Target, a helix-turn-helix DNA binding domain protein: MKPISTATLKKRREREGYSQRQLALLCKCTQAAISALECGTMTQCSEDLANQIAKWLRRDVDELFIRNEDSRVARMTNAAGSKRQPVAA

Starting nanobody, numbered sequentially: QVQLQESGGGLVQPGGSLRLSCAASGSINSNYAVGWYRQAPGKQREPVAISLSDSNIDYAEPVKGRFTISRDNAQNKVYLQMNSLKPEDTAVYYCWLAHLSTHEQSWGQGTQVTVSS

In silico complex, binder last:
């Protein structure tokens, strides 16, 4: 998943009163990961991390993050077992 | 729902110390984060100390080295030892508890701490 808006993610954290380090502690991730998501150098994170961030920020994950076509590719490799043949949509 | 009640607030001179206590109505265990927040007049409520475990604690920069969070899971209590108090520490202090798996949060009603000559 990736942030819908890096600015919105940062504003929501600041409204909850968390530093990047405090939010990282609660999400059991590094402060660098929070910083990278907020500045746009990390354009994807795990679904688990996105859910943790959203829950601590008291938002639904779909308000802050988008599931994209890259998540379908990851599920395709799990479902097919044949990574050389893309599944037709 | 865990209910929380703070005690130990009051008026203290600059440089003084206070110990805040928070009693929880249910069992506190390793599945809970505990913390203390404060809200000064005209400011947003802010975390002061958050603890996931004895080795996983975060303090806000203004209180590092002066405040210590602890908990007693056997007695279902959370503490905040506040040393070297400054006038800028004047606020209502709230006990906070969150279940790490469900993210359900509980707040106390707050206790006033006033640091003044």
């Amino acid at each position: 998943m990736k942030p819908i808006s890096t600015a919105t993610l940062k504003k929501r954290r600041e409204r909850e009163g968390y530093s990047q380090r405090q939010l990282a502690l609660l999400c059991k991730c590094t402060q660098a990961a929070i910083s990278a998501l907020e500045c746009g150098t990390m354009t994807q994170c795990s679904e688990d991390l996105a859910n943790q961030i959203a829950k601590w920020l008291r938002r639904d994950v779909d308000e802050l993050f988008i599931r994209n076509e890259d998540s379908r590719v990851a599920r395709m490799t799990n479902a097919a077992g044949s990574k050389r043949q893309p599944v037709a949509a | 729902q865990v209910q929380l009640q703070e005690s130990g607030g009051g008026l203290v001179q600059p440089g003084g110390s206070l110990r805040l206590s928070c009693a929880a109505s249910g069992s506190i265990n390793s599945n809970y984060a505990v913390g203390w927040y404060r809200q000064a007049p005209g400011k947003q409520r802010e975390p002061v100390a958050i603890s996931l475990s004895d080795s996983n604690i975060d303090y806000a920069e203004p209180v590092k080295g002066r405040f210590t969070i602890s908990r007693d899971n056997a007695q279902n209590k959370v503490y905040l030892q506040m040393n070297s108090l400054k006038p800028e520490d004047t606020a209502v202090y709230y006990c906070w508890l969150a279940h790490l798996s469900t993210h359900e949060q509980s707040w106390g009603q707050g206790t006033q701490v006033t640091v003044s000559s």

At the target site, Arg21, Gln22, Leu25 and Leu26 face the nanobody's CDR2, Lys55 and Trp56 face CDR3, and Gly17 and Tyr18 meet the framework. Every verdict on binding, like every structure here, is computed rather than measured. Each round substitutes binder residues in the baseline, the best design so far.

## Round 1

Do asparagine 56 to tyrosine and histidine 103 to tyrosine make the binder stick better?

Result: No, predicted binding stays roughly level. Tyr56 in CDR2 still rests on target Leu25. In CDR3, Tyr103, another polar ring, preserves histidine's hydrogen bond to target Gln52 and its packing against Lys55 and Trp56.

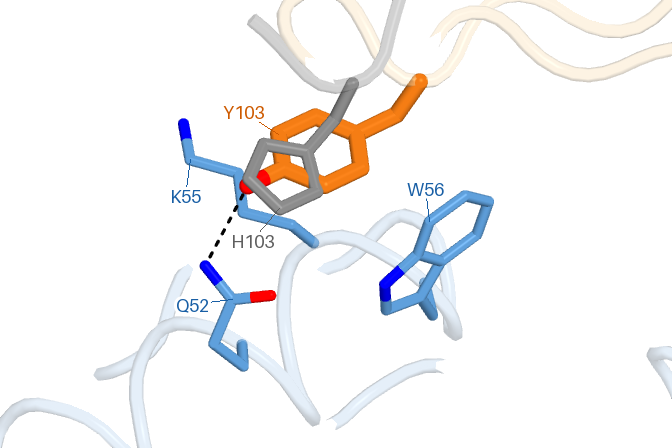
Histidine 103 (gray) to tyrosine (orange), with target Gln52, Lys55 and Trp56 (blue). Dashes in these pictures mark polar contacts in a single prediction; the discussion ignores those that don't recur across predictions.

## Round 2

Does a version with leucine 52 to tyrosine and histidine 103 to asparagine improve on the baseline?

Result: No, predicted binding declines. Leu52 in CDR2 lay against target Leu25 and Lys28, and His103 against Lys55 and Trp56. The variant cannot be placed reliably, so neither substitution can be singled out.

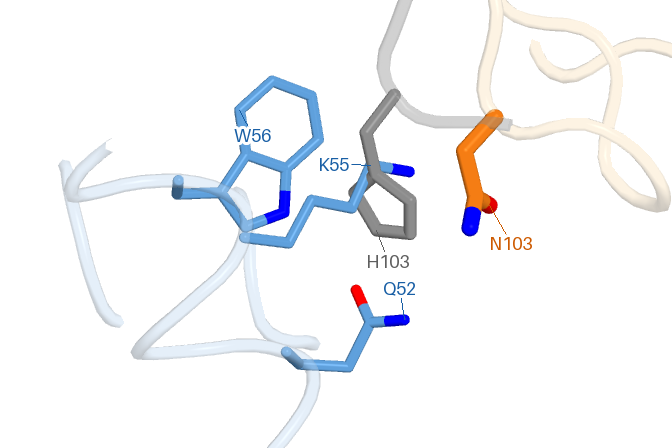
Histidine 103 to asparagine, with target Gln52, Lys55 and Trp56.

## Round 3

Do leucine 52 to arginine and tyrosine 59 to methionine reduce binding?

Result: No, predicted binding holds. Arginine's long stem keeps leucine's contacts with target Leu25 and Lys28, despite bringing a positive charge near that lysine. Met59 in CDR2 gives up only a glancing contact with target Arg21.

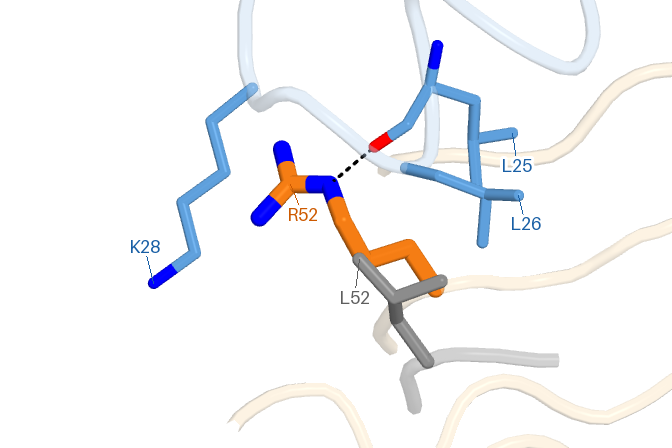
Leucine 52 to arginine, with target Leu25, Leu26 and Lys28.

## Round 4

How do isoleucine 57 to phenylalanine and leucine 100 to threonine affect affinity?

Result: Predicted affinity shows no discernible change. Before and after, position 57 in CDR2 only grazes target Leu25, and position 100 in CDR3 only grazes Trp56.

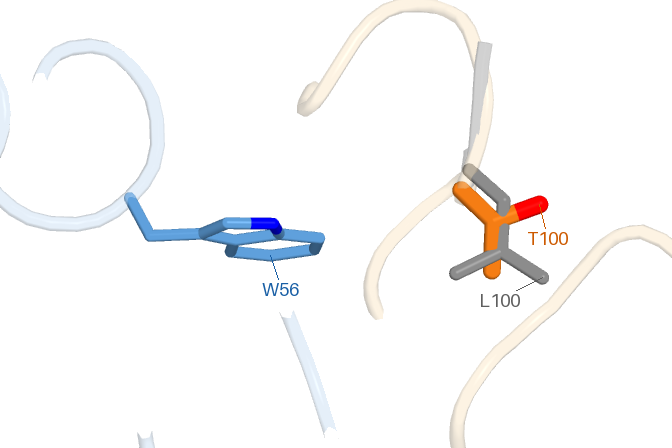
Leucine 100 to threonine, with target Trp56.

## Round 5

Does aspartate 58 to proline tighten binding?

Result: No, predicted binding is worse. Asp58 in CDR2 made a salt bridge with target Arg21 and a hydrogen bond to Gln22. Proline can make neither and may distort the backbone, though the model finds no dependable pose to show the cause.

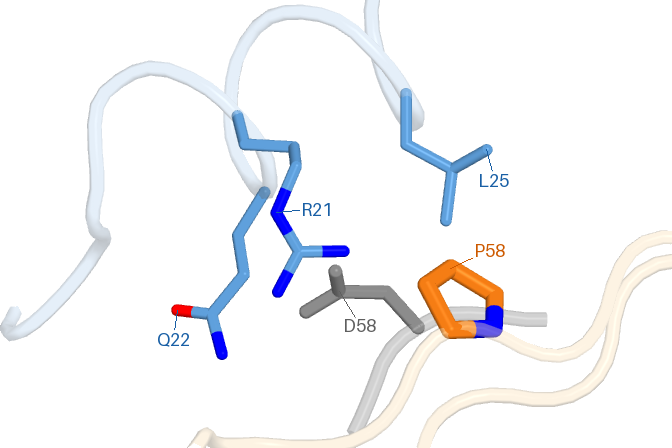
Aspartate 58 to proline, laid onto the earlier pose, with target Arg21, Gln22 and Leu25.

## Round 6

Compared with the baseline, do aspartate 58 to valine and glutamine 105 to arginine improve binding?

Result: Yes, predicted binding improves, and this becomes the baseline. Val58 gives up aspartate's polar bonds but packs against target Arg21, Gln22 and now hydrophobic Leu25. In CDR3, Gln105 only brushed target Trp56, whereas the longer Arg105 lies against it and hydrogen-bonds to the Lys55 backbone. Either substitution could be responsible, but the lost salt bridge is evidently dispensable here.

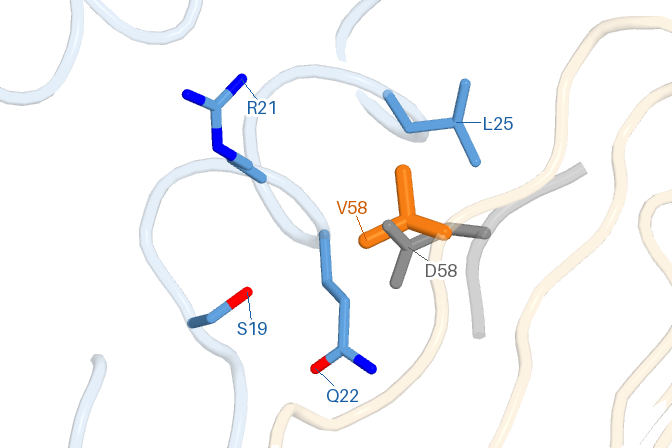
Aspartate 58 to valine, with target Ser19, Arg21, Gln22 and Leu25.

## Round 7

Does histidine 103 to valine reduce binding?

Result: Yes, the model predicts a reduction. In this baseline, His103 hydrogen-bonds to both Gln52 and Trp56 of the target. Valine's side chain cannot, which may matter here, although the variant's placement is uncertain.

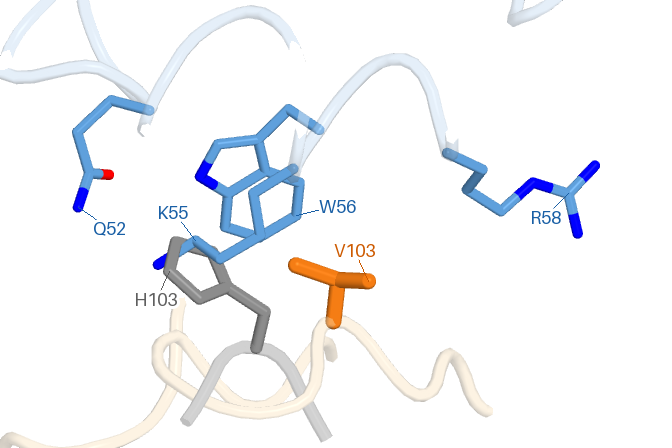
Histidine 103 to valine, with target Gln52, Lys55, Trp56 and Arg58.

## Round 8

What do histidine 99 to asparagine and histidine 103 to valine do to affinity?

Result: Predicted affinity decreases. Val103 still sits against target Lys55 and Trp56, but without histidine's hydrogen bonds. Asn99 in CDR3 loses a marginal contact with Trp56.

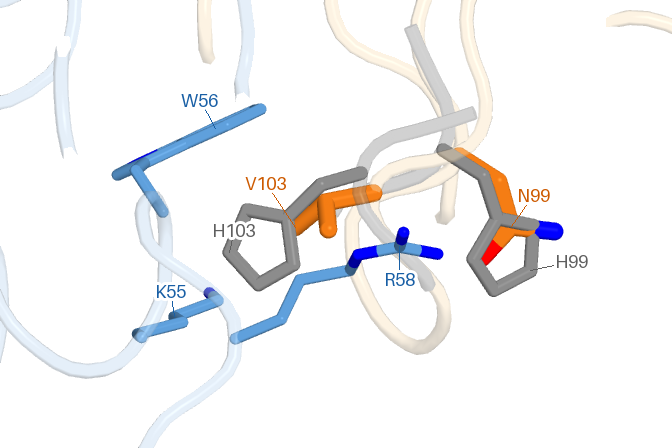
Histidine 103 to valine and histidine 99 to asparagine, with the old binder laid onto the new pose, beside target Lys55, Trp56 and Arg58.

## Round 9

Do asparagine 56 to alanine and histidine 103 to valine strengthen the binder's hold?

Result: No, predicted binding weakens. The shorter Ala56 hardly reaches target Leu25, Val103 again lacks the hydrogen bonds, and binder Arg105 leaves Trp56. New contacts from binder Tyr37 to target Gly17 and binder Trp96 to target Tyr18 apparently do not compensate.

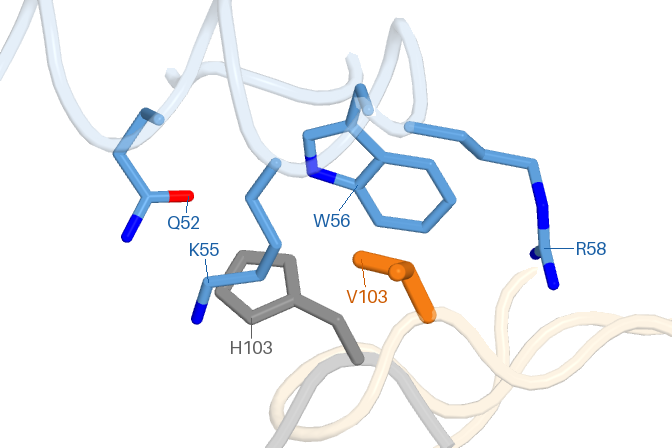
Histidine 103 to valine, with target Gln52, Lys55, Trp56 and Arg58.

## Round 10

Is binding better with leucine 52 to valine and histidine 103 to valine?

Result: No, predicted binding declines. Val52 keeps leucine's contact with target Leu25. The losses lie in CDR3, where position 103's hydrogen bonds and Arg105's packing on target Trp56 disappear.

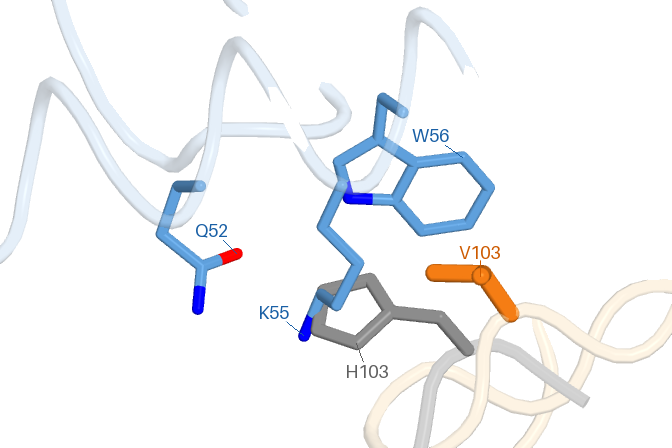
Histidine 103 to valine, with target Gln52, Lys55 and Trp56.

## Round 11

Do isoleucine 50 to threonine and leucine 52 to valine reduce binding?

Result: No, predicted binding increases greatly, giving a new baseline. Ile50 in CDR2 touched target Tyr18, Gln22, Leu25 and Leu26. The smaller Thr50 keeps Gln22 and Leu25 and adds a hydrogen bond to Gln22, while Val52 stays on Leu25.

In the framework, Tyr37 gains a hydrogen bond to the target's Gly17 backbone, and Glu61 a salt bridge with Arg21. The two smaller side chains may let the binder settle differently, though their contributions cannot be separated.

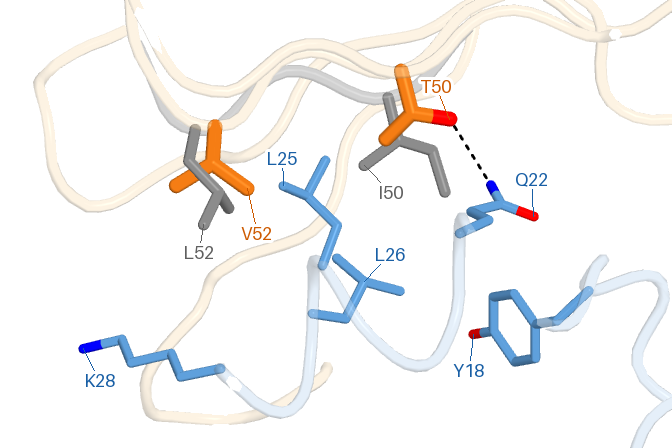
Isoleucine 50 to threonine and leucine 52 to valine, with target Tyr18, Gln22, Leu25, Leu26 and Lys28.

## Round 12

What is the effect of histidine 103 to valine on this baseline's affinity?

Result: Predicted affinity increases, and the substitution is kept. Here His103 hydrogen-bonded only to target Gln52, so there may be less to lose. Val103 packs against target Lys55, Trp56 and now Arg58. Binder Arg105 stops packing on Arg58 and bonds to the target's Glu16 backbone, while binder Leu100 gains a backbone hydrogen bond to Lys55. A substitution that hurt earlier can help once its surroundings change.

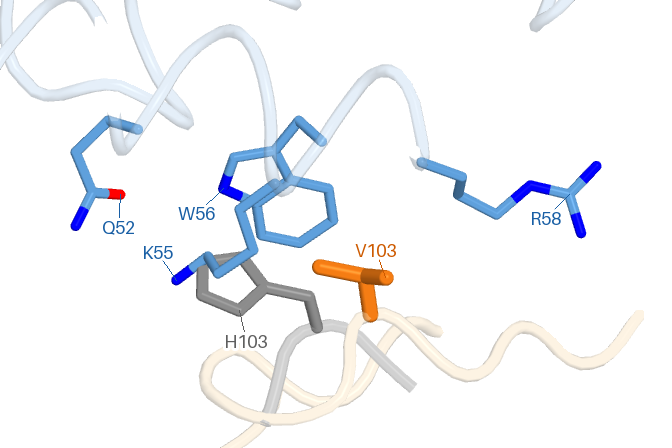
Histidine 103 to valine, with target Gln52, Lys55, Trp56 and Arg58.

## Round 13

Does threonine 50 to glutamine make the binder stick better?

Result: No, predicted binding is far worse. Gln50 still hydrogen-bonds to target Gln22, even adding a bond to its backbone, but trades Leu25 for Leu26. Framework Pro47 also leaves target Ser19. The contacts do not fully explain so large a drop; the longer side chain may disturb a close fit.

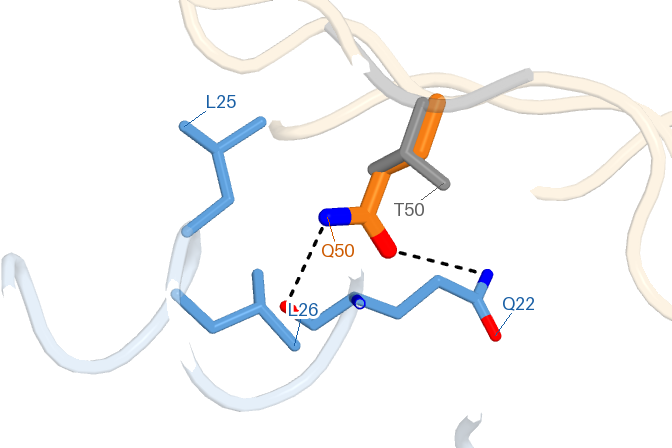
Threonine 50 to glutamine, with target Gln22, Leu25 and Leu26.

## Round 14

Does a version with asparagine 56 to valine and valine 58 to arginine improve binding?

Result: No, predicted binding declines sharply. Asn56 only skimmed target Leu25, while Val58 rested on Arg21 and Leu25. An arginine beside target Arg21 could be repelled, but with two substitutions and no trustworthy pose, that remains a guess.

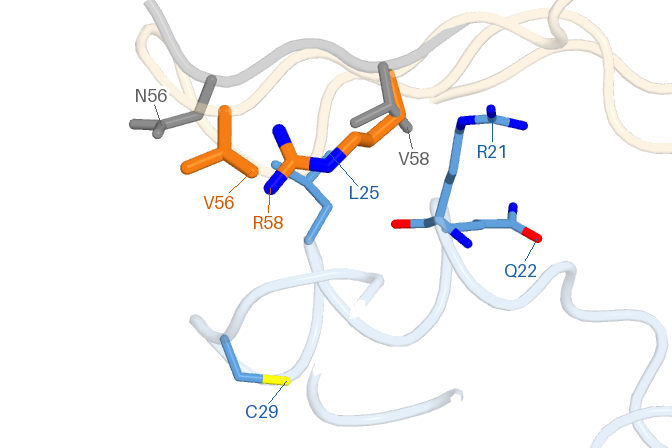
Valine 58 to arginine and asparagine 56 to valine, laid onto the earlier pose, with target Arg21, Gln22, Leu25 and Cys29.

## Round 15

Do threonine 50 to tyrosine and serine 51 to phenylalanine reduce binding?

Result: Yes, predicted binding falls greatly. Thr50 bonded to target Gln22, and neighboring Ser51 scarcely met Leu25. Two large rings may crowd this spot, though the model cannot place the variant convincingly.

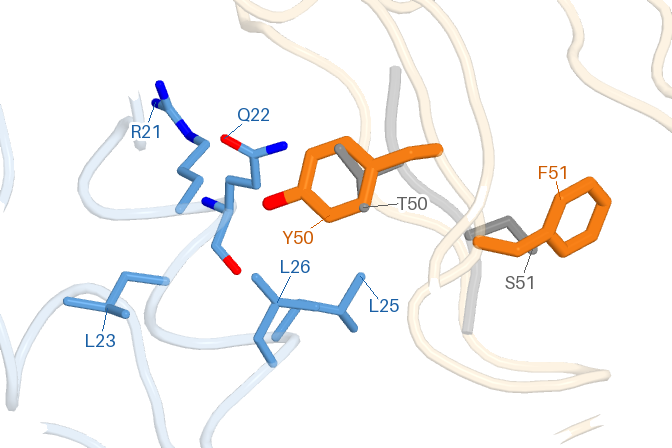
Threonine 50 to tyrosine and serine 51 to phenylalanine, laid onto the earlier pose, with target Gln22, Leu25 and Leu26.

## Round 16

How do threonine 50 to isoleucine and arginine 105 to glutamine affect affinity?

Result: Predicted affinity decreases steeply. Ile50 still packs against target Gln22 and Leu25 but has no hydroxyl to bond with. Gln105 keeps arginine's hydrogen bond to target Tyr18 but loses both the salt bridge and the backbone bond to Glu16. Binder Tyr37 also loses its bonds to target Gly17 and Gln22. Either reversion could account for the drop.

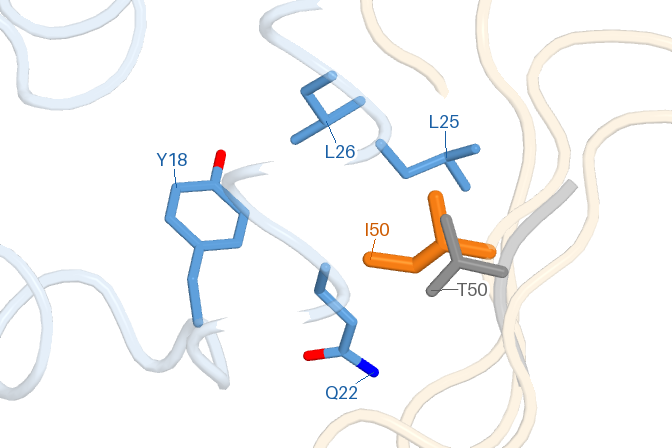
Threonine 50 to isoleucine, with target Tyr18, Gln22, Leu25 and Leu26.

## What the target wants

The best design comes from round 12 and carries Thr50, Val52, Val58, Val103 and Arg105. Its interface is modelled with confidence, and it is predicted to bind far better than the start.

Final sequence: QVQLQESGGGLVQPGGSLRLSCAASGSINSNYAVGWYRQAPGKQREPVATSVSDSNIVYAEPVKGRFTISRDNAQNKVYLQMNSLKPEDTAVYYCWLAHLSTVERSWGQGTQVTVSS

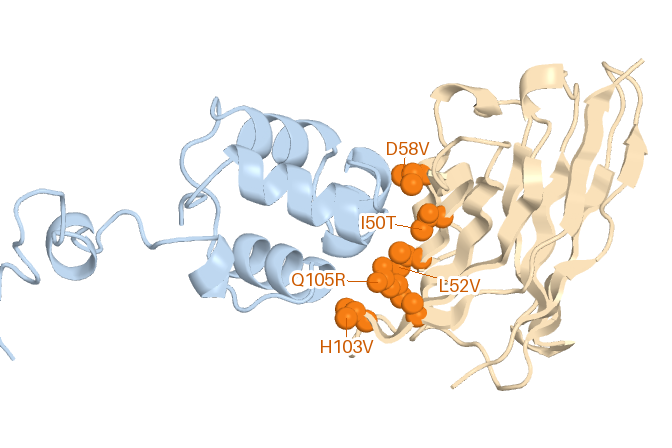
The final complex, with the target pale blue, the binder pale orange and the substituted side chains as orange spheres.

The predictions favor compact CDR2 side chains: a small, polar threonine at 50 to bond with target Gln22, and valines at 52 and 58 against Leu25. Framework Tyr37, Pro47 and Glu61 support them through contacts with target Gly17, Ser19, Arg21 and Gln22.

In CDR3, they favor hydrophobic Ala98, Leu100 and Val103 around target Trp56, and a long, positive Arg105 reaching Glu16 and Tyr18. Valine at 103 is favored only once Thr50 and Val52 are both present.

They argue against larger side chains at 50, proline at 58 and, less certainly, a positive charge at 58 facing target Arg21.